# Designing a Miniprotein Binder for a Questin Oxidase Family Protein

The target, a questin oxidase family protein from an unclassified Roseateles, presents a largely helical surface of leucines, alanines and glycines bordered by charged residues. The chemical problem is to cover the nonpolar surface closely without crowding it or burying an unpaired charge. All structures and binding outcomes here are computed, not measured.

Target sequence (possibly one domain): MQHAARLPGFDGYVERPRLTLDALAEASLAVYLTRHQFAALHLVTGTHALRVLLEAAASRGLEVDEGQVLRTAWRAWLGTYLSELRPAPAWALVQAGQAAEDDWTRALPSLHASMNDHRIKVADAAREEWRHRGWPGYALCLRAEGAAK

Starting binder, 89 residues: DDDEFFKLLENSPDSNLAKFIYQLRKSSGGSSEIYKAIGMLFLFLLFGESSFASSDDDDDDDDDDESLEEMLERIEKEFSEEIESFDFD

In silico complex, binder last:
């Protein structure tokens, strides 16, 4: 039936209540902003990819059990989060400051010229997620946190 | 290579995610945006299953065309190390 969680308390986290894609995206951003960690980068880009695919499915009239898809994504999200020693999410940074399209217009050409693929991916995802929800914290993804880990 | 990845997704017996991803691939006409999103989502799911904390440059290098088998081997190795460090949390 179900698989036994290999980590203590994993099942309790999987059973979290109401789950929406925006809630998952908010959590992903909050975790990424804590330390810009490599694994946390995939939370932002992965939840954005899911939004792209769900929107594409809707535009093509494909039936999708969104609740089940989100539970699968949450399970993967949680596995990544627990592997990072559970950094405290920076919830306050999600809506801190201001962001405008100009932040990306100025930053992206330099990032693309750098050929730093992971920074390009997260910057592109953050731009599109910001266009979707307007959370200013997405512009903070453009910052260099220093040397890559 | 990509076809092998999507066949693995298609053969996942319990995943509504794999089902709609496969249908999208069949209906999208080869859009590179869709293929990129599928790849990023797959990597996200693999990280969650075989999670690790560690040096991060292997995945964010300029080599997104790593074979599925190579990616799984790397993730499984890193995940094993993290599981041992998690046992006492």
């Amino acid at each position: 039936m179900q698989h036994a969680a290999r980590l203590p308390g994993f099942d309790g986290y999987v059973e979290r209540p109401r789950l929406t894609l925006d809630a998952l995206a908010e959590a992903s951003l909050a975790v990424y902003l804590t330390r810009h960690q490599f694994a946390a980068l995939h939370l932002v880009t992965g939840t954005h990819a899911l939004r792209v695919l769900l929107e594409a499915a809707a535009s093509r009239g494909l039936e999708v059990d969104e609740g089940q898809v989100l539970r699968t994504a949450w399970r993967a999200w949680l596995g990544t989060y627990l592997s990072e020693l559970r950094p405290a999410p920076a919830w306050a940074l999600v809506q801190a400051g201001q962001a405008a399209e100009d932040d990306w217009t100025r930053a992206l050409p330099s990032l693309h010229a750098s050929m730093n693929d992971h920074r390009i991916k997260v910057a592109d995802a953050a731009r599109e997620e910001w266009r979707h929800r307007g959370w200013p914290g997405y512009a903070l993804c453009l910052r260099a946190e220093g040397a890559a880990k | 290579d990509d076809d092998e990845f999507f066949k693995l997704l298609e053969n996942s017996p319990d995943s509504n995610l794999a089902k709609f991803i496969y249908q999208l691939r069949k209906s999208s006409g080869g859009s590179s945006e869709i293929y990129k999103a599928i790849g990023m989502l797959f990597l996200f799911l693999l990280f969650g299953e075989s999670s690790f904390a560690s040096s991060d440059d292997d995945d964010d290098d300029d080599d997104d065309d790593e074979s599925l088998e190579e990616m799984l081997e790397r993730i499984e190795k890193e995940f094993s190390e993290e599981i041992e460090s998690f046992d006492f949390d």

In the starting model, the binder's second helix rests Phe20 and Leu24 on the target's surface around Leu53. Its third helix reaches the same leucine with Ile34, Ala37, Ile38 and Leu41, and sets Phe44 near the target's Gly46 and Trp77. Every mutation is in the binder and is made on the current lead, the best design so far, which at first is the starting sequence.

Trial 1. With G48M, S51Q, D59Y and E82L, the design is predicted to bind far worse. No reliable pose emerges, so only the old contacts offer clues. The binder's Gly48 grazes the target's Ala76, Gly79 and Thr80, while Ser51 donates or accepts a hydrogen bond at the backbone of that glycine. Longer side chains may crowd this close approach, although no one mutation can be blamed.

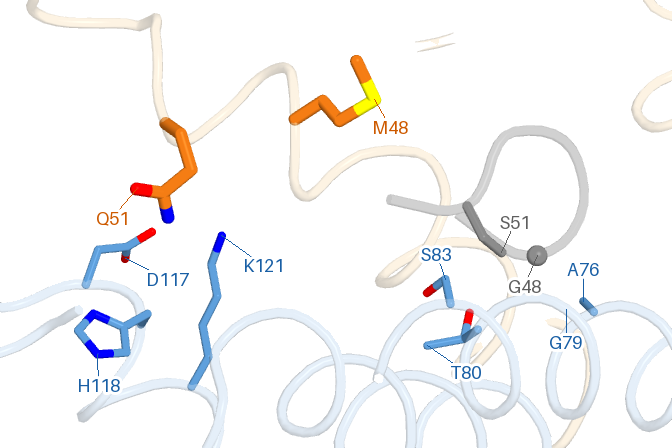
G48M and S51Q laid onto the earlier pose near the target's Ala76, Gly79 and Thr80, with old side chains gray, new ones orange and target residues blue. Each close-up shows one of several predicted models, with close polar atoms joined by dashes; some don't hold up in repeat predictions, and the text doesn't count them.

Trial 2. Q23D, S27T, A37K and D59N send computed binding sharply down and leave the pose uncertain. In the current lead, Gln23 touches the target's Leu62, and Ala37 sits against its Ala49, Val52 and Leu53. A long, charged lysine in that nonpolar space is a plausible cause.

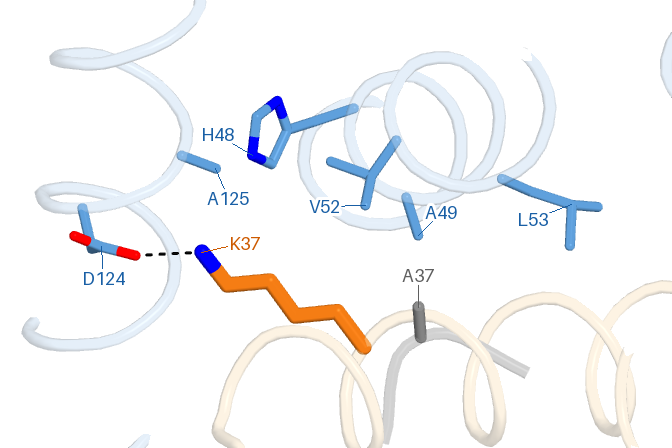
A37K beside the target's Ala49, Val52 and Leu53.

Trial 3. The combination N16H, G48M, E49Q and D56V is predicted to bind worse, with no dependable pose. Asn16 had touched the target's Gln68, and Glu49 had brushed its Arg75, so E49Q removes a charge near a possible partner. The recurrence of G48M fits the crowding idea without proving it.

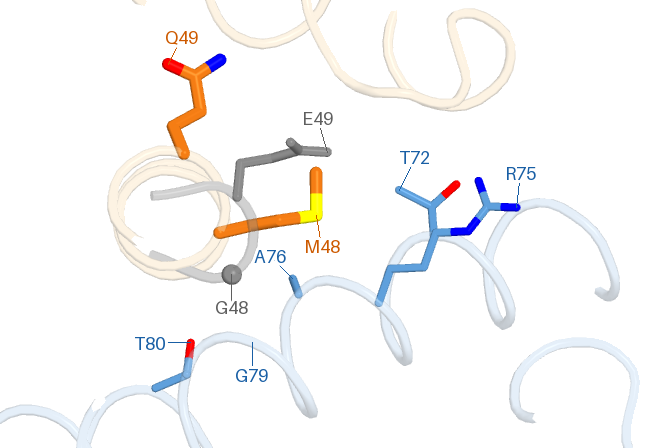
G48M and E49Q near the target's Arg75, Ala76 and Gly79.

Trial 4. After L17Q, L43I, D64E and F86A, computed binding goes down and the placement is unresolved. The binder's Leu17, Leu43 and Phe86 had met the target's Val69, His42 and Leu7, respectively. Making these side chains polar, differently branched or smaller could each weaken packing.

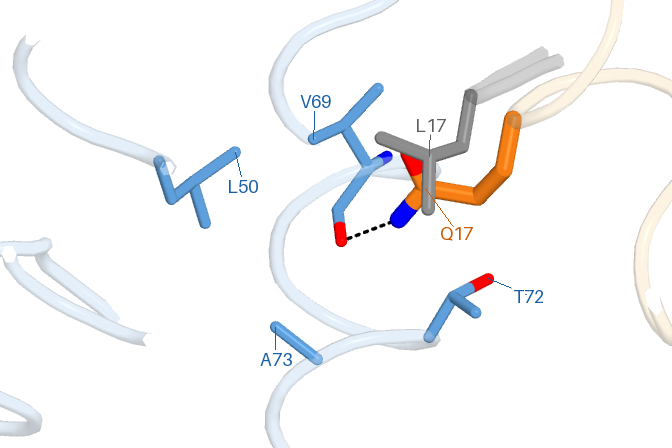
L17Q near the target's Val69, Thr72 and Ala73.

Trial 5. A37G, L41F, E49L and E82D give a design predicted to bind much worse. It has no trustworthy pose. Ala37 and Leu41 both adjoin the target's Leu53 in the current lead. Glycine removes a contacting methyl group and tends to destabilize helices, which may matter more than the new ring at position 41.

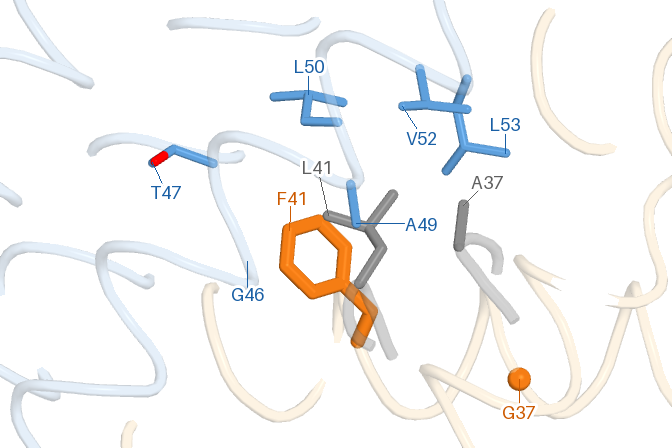
L41F and A37G around the target's Ala49, Leu50 and Leu53.

Trial 6. I34W alone drives computed binding steeply down. Ile34 lies against the target's Leu53, and with tryptophan there the binder finds no clear pose. The loss belongs to this one mutation, and the likely reason is that an indole is too bulky for the space.

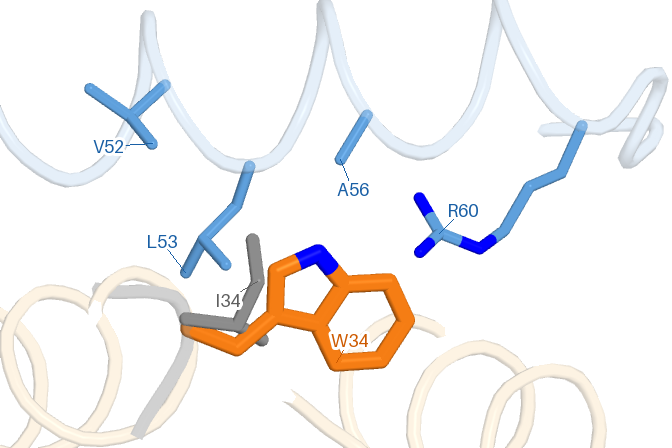
I34W beside the target's Val52, Leu53 and Ala56.

Trial 7. S80D leaves computed binding about the same. Ser80 had no stable partner, whereas aspartate forms a salt bridge with the target's Lys121. The pose shifts, bringing the binder's Leu17 against the target's Thr72. An exposed ion pair may barely repay the water it displaces, and the mutation is not kept.

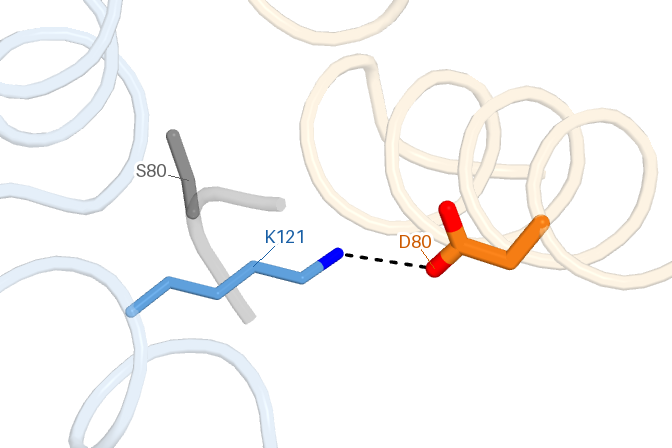
S80D and the target's Lys121, with the old binder laid onto the new pose.

Trial 8. With N16K, L41F, D56E and D60I, the design is predicted to bind about as well as the current lead. Lys16 trades contact with the target's Gln68 for a salt bridge to its Asp65, and Phe41 reaches its Leu50 as well as Leu53. As the pose moves, Ile34 meets the target's Ala56, but Phe20, Ile21 and Gln23 lose the target's Leu54, Leu53 and Leu62, respectively. Gains and losses may cancel, and nothing is carried forward.

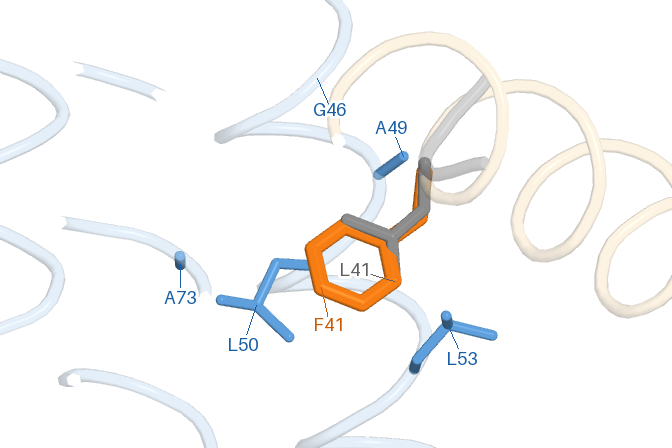
L41F near the target's Leu50 and Leu53.

Trial 9. Computed binding goes far down with I38W, F52Y, D56F and D64Y, and no pose is well defined. Of the replaced residues, only Ile38 had steady contact, with the target's Leu53. By analogy with I34W, tryptophan may overfill this region.

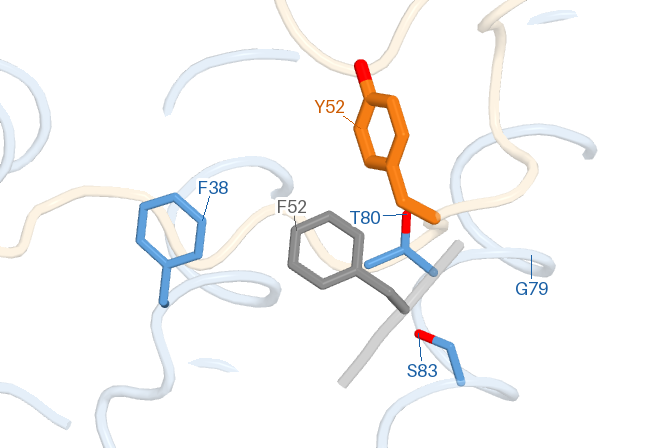
F52Y laid onto the earlier pose near the target's Phe38, Gly79 and Thr80.

Trial 10. F47W makes no appreciable difference to computed binding. Phenylalanine touches the target's His42, and tryptophan extends to its Phe38, Ala39 and Thr80 too. In the shifted pose, the binder's Phe79 also meets the target's Leu82. The position evidently has room, but the broader contact brings no predicted benefit, so the current lead stays.

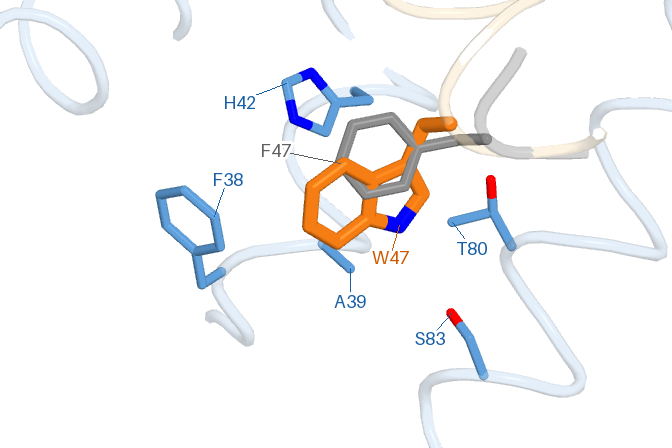
F47W among the target's Phe38, Ala39, His42 and Thr80.

Trial 11. The variant carrying L24V, F44H, L45K and D61S is predicted to bind far worse. Its placement is uncertain. Leu24 had spanned the target's surface from Leu53 to Leu62, and Phe44 had nestled among its Leu43, Gly46, Ala73, Ala76 and Trp77. Shortening one and making the other polar probably undermines both patches, while Lys45 adds a charge nearby.

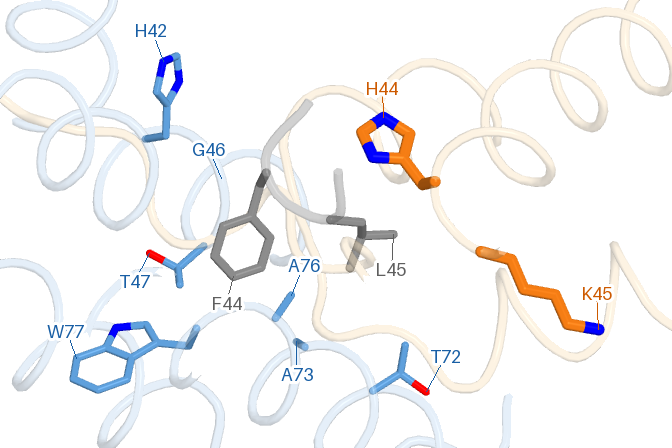
F44H and L45K laid onto the earlier pose near the target's Gly46, Thr72, Ala76 and Trp77.

Trial 12. L24Y, I34L, A53H and D57V lower computed binding, and no convincing pose results. The binder's Leu24 and Ile34 both bear on the target's Leu53, whereas the other replaced residues make no lasting contact. Smaller and larger residues at position 24 have now both accompanied losses, which suggests, without isolating it, a close fit for leucine.

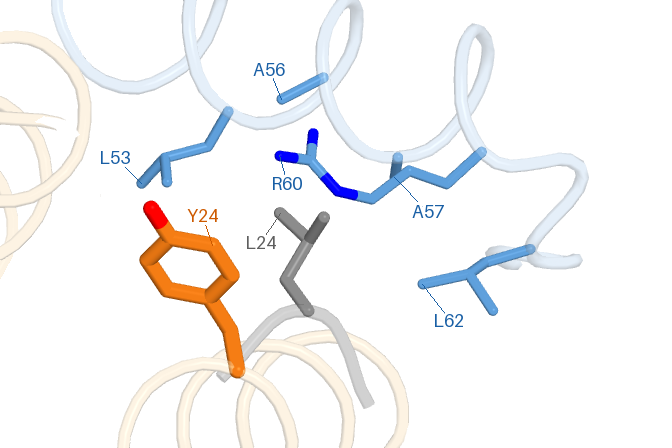
L24Y near the target's Leu53, Ala57, Arg60 and Leu62.

Trial 13. Introducing E33W, L43W, F47M and D64A takes computed binding a long way down, with no settled pose. The binder's Leu43 and Phe47 had both leaned on the target's His42, and Glu33 had skimmed its Val52. Added bulk at position 43 or loss of the ring at 47 could be responsible.

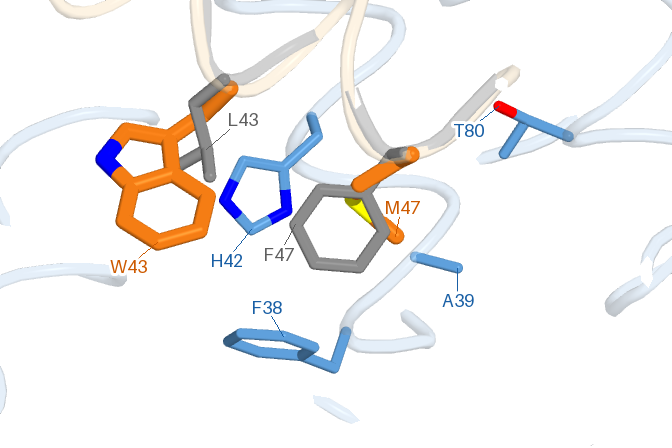
F47M and L43W near the target's Ala39 and His42.

Trial 14. With E33R, M40Q, F47Y and D60L, the design is predicted to bind better. Arg33 lies along the target's Val52 and forms a salt bridge with its Glu128, which the former glutamate would tend to repel. Tyr47 contacts the target's Ala39 and Thr80 in place of His42. Gln40 only grazes the target's Thr45 and Ala49, where methionine had packed, and Leu60 has no steady partner. The pose shifts, and Ile34 leaves the target's Leu53. The charge reversal is an appealing explanation but is not tested alone. All four mutations enter the current lead.

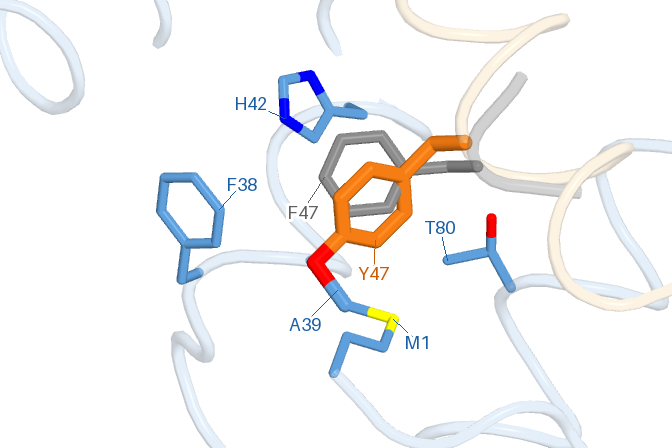
F47Y near the target's Ala39, His42 and Thr80.

Trial 15. N16K, Y47F, S51F and F52I bring computed binding down. Lys16 pairs with the target's Asp65, and Phe47 returns to its His42. Phe51 gives up serine's hydrogen bond for broad contact including the target's Phe10, Gly79 and Leu82. In the current lead, Phe52 now covers the target's Phe10, Arg75, Leu78 and Gly79, but isoleucine retains only Arg75. The shifted pose also separates Phe20 from the target's Val69. These losses seem to outweigh the new packing.

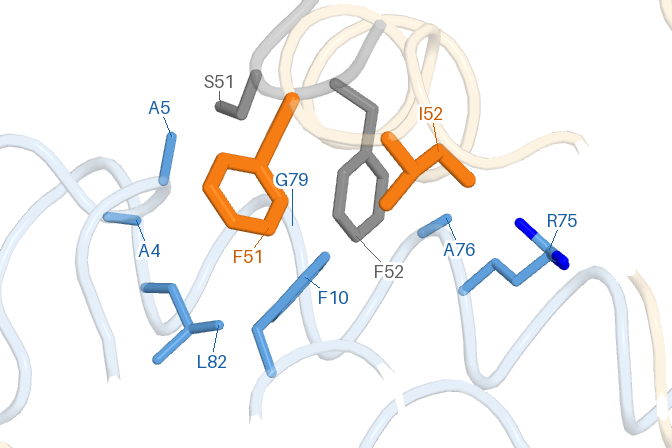
S51F and F52I near the target's Phe10, Arg75, Gly79 and Leu82.

Trial 16. The set D14S, F52I, D64S and I75L is predicted to bind worse. Ile52 makes no steady contact, and Ser64 forfeits the aspartate's salt bridge to the target's Arg16. Positions 14 and 75 touch little before or after. The pose moves, parting Asn16, Phe20 and Tyr47 from the target's Asp65, Val69 and Ala39, respectively. F52I is common to this loss and the previous one, suggesting that the ring is useful.

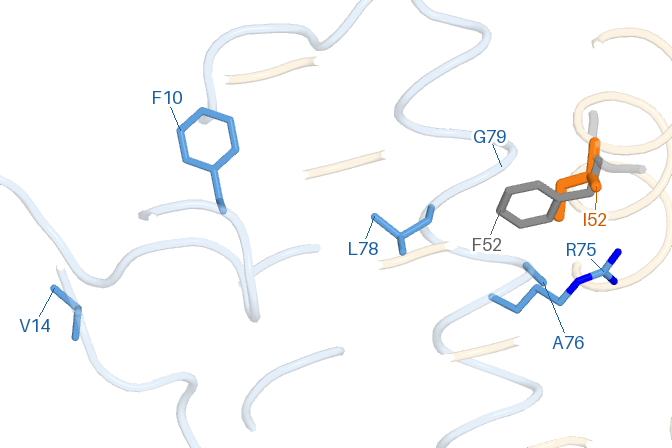
F52I near the target's Phe10, Arg75, Leu78 and Gly79.

Trial 17. Computed binding goes up with N16K, L17T, L41F and S51H. Lys16 adds a salt bridge to the target's Asp65 while still touching Gln68. Thr17 exchanges leucine's contact with the target's Val69 for a hydrogen bond to its Thr72. Phe41 covers the target's Leu50 and Leu53, as leucine does in the current lead, and His51 loses serine's hydrogen bond but lies across the target's Gly79 and Leu82. In the shifted pose, Asp14 and Leu45 also engage the target's Thr72, and Phe20 trades the target's Ala57 for Leu50. Since N16K and L41F appeared earlier without improvement, the gain may depend on the new mutations or on the combination. All four are carried forward.

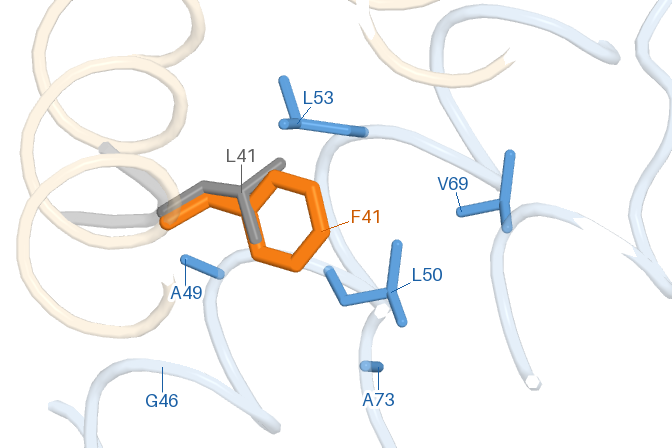
L41F among the target's Ala49, Leu50, Leu53 and Ala73.

Trial 18. S12V on its own is predicted to bind better and is kept. Neither serine nor valine at this loop position holds any contact with the target. Elsewhere, the backbone of Ser28 gains a hydrogen bond to the target's Arg60, and Phe44 reaches its Thr47. The effect is presumably indirect, and local contacts do not explain it.

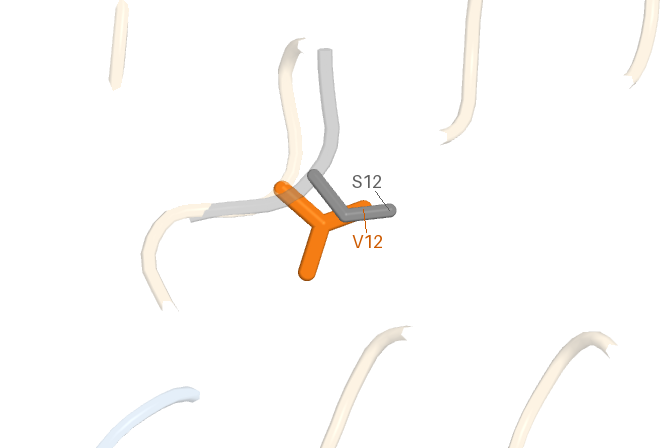
S12V, with no target residue close enough to be drawn.

The best design carries S12V, N16K, L17T, E33R, M40Q, L41F, F47Y, S51H and D60L. It is predicted to bind far better than the starting design, with a confidently modelled interface.

Final sequence: DDDEFFKLLENVPDSKTAKFIYQLRKSSGGSSRIYKAIGQFFLFLLYGESHFASSDDDDLDDDDDESLEEMLERIEKEFSEEIESFDFD

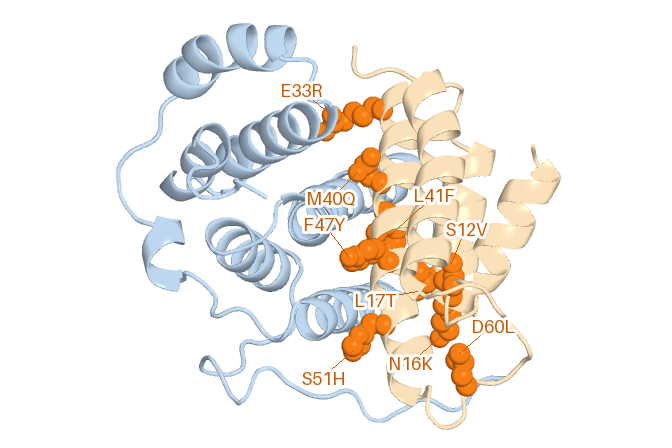
The final complex, with the target pale blue, the binder pale orange and side chains that differ from the start shown as orange spheres.

The predictions favor a closely fitted nonpolar center. The binder's Phe20, Leu24, Ala37, Ile38 and Phe41 surround the target's Leu53, with Ile34 alongside on Ala56, while Phe44 fills the site by the target's Gly46 and Trp77. Aromatic rings suit positions 47 and 52, with Tyr47 on the target's Ala39 and Thr80, and Phe52 on its Arg75, Leu78 and Gly79 beside the binder's His51.

At the rim, the models favor complementary polar groups. The binder's Lys16, Arg33 and Glu49 pair with the target's Asp65, Glu128 and Arg75, respectively. Asp14 and Thr17 hydrogen-bond to the target's Thr72, and Gln40 to its Thr45. Valine is preferred at position 12, away from the interface.

The clearest thing to avoid is tryptophan at position 34. Evidence from combined mutations also argues against bulk at 38 or 48, lysine or glycine at 37, resizing Leu24, and replacing the rings of Phe44 or Phe52. An extra salt bridge or a wider contact does not by itself ensure better predicted binding.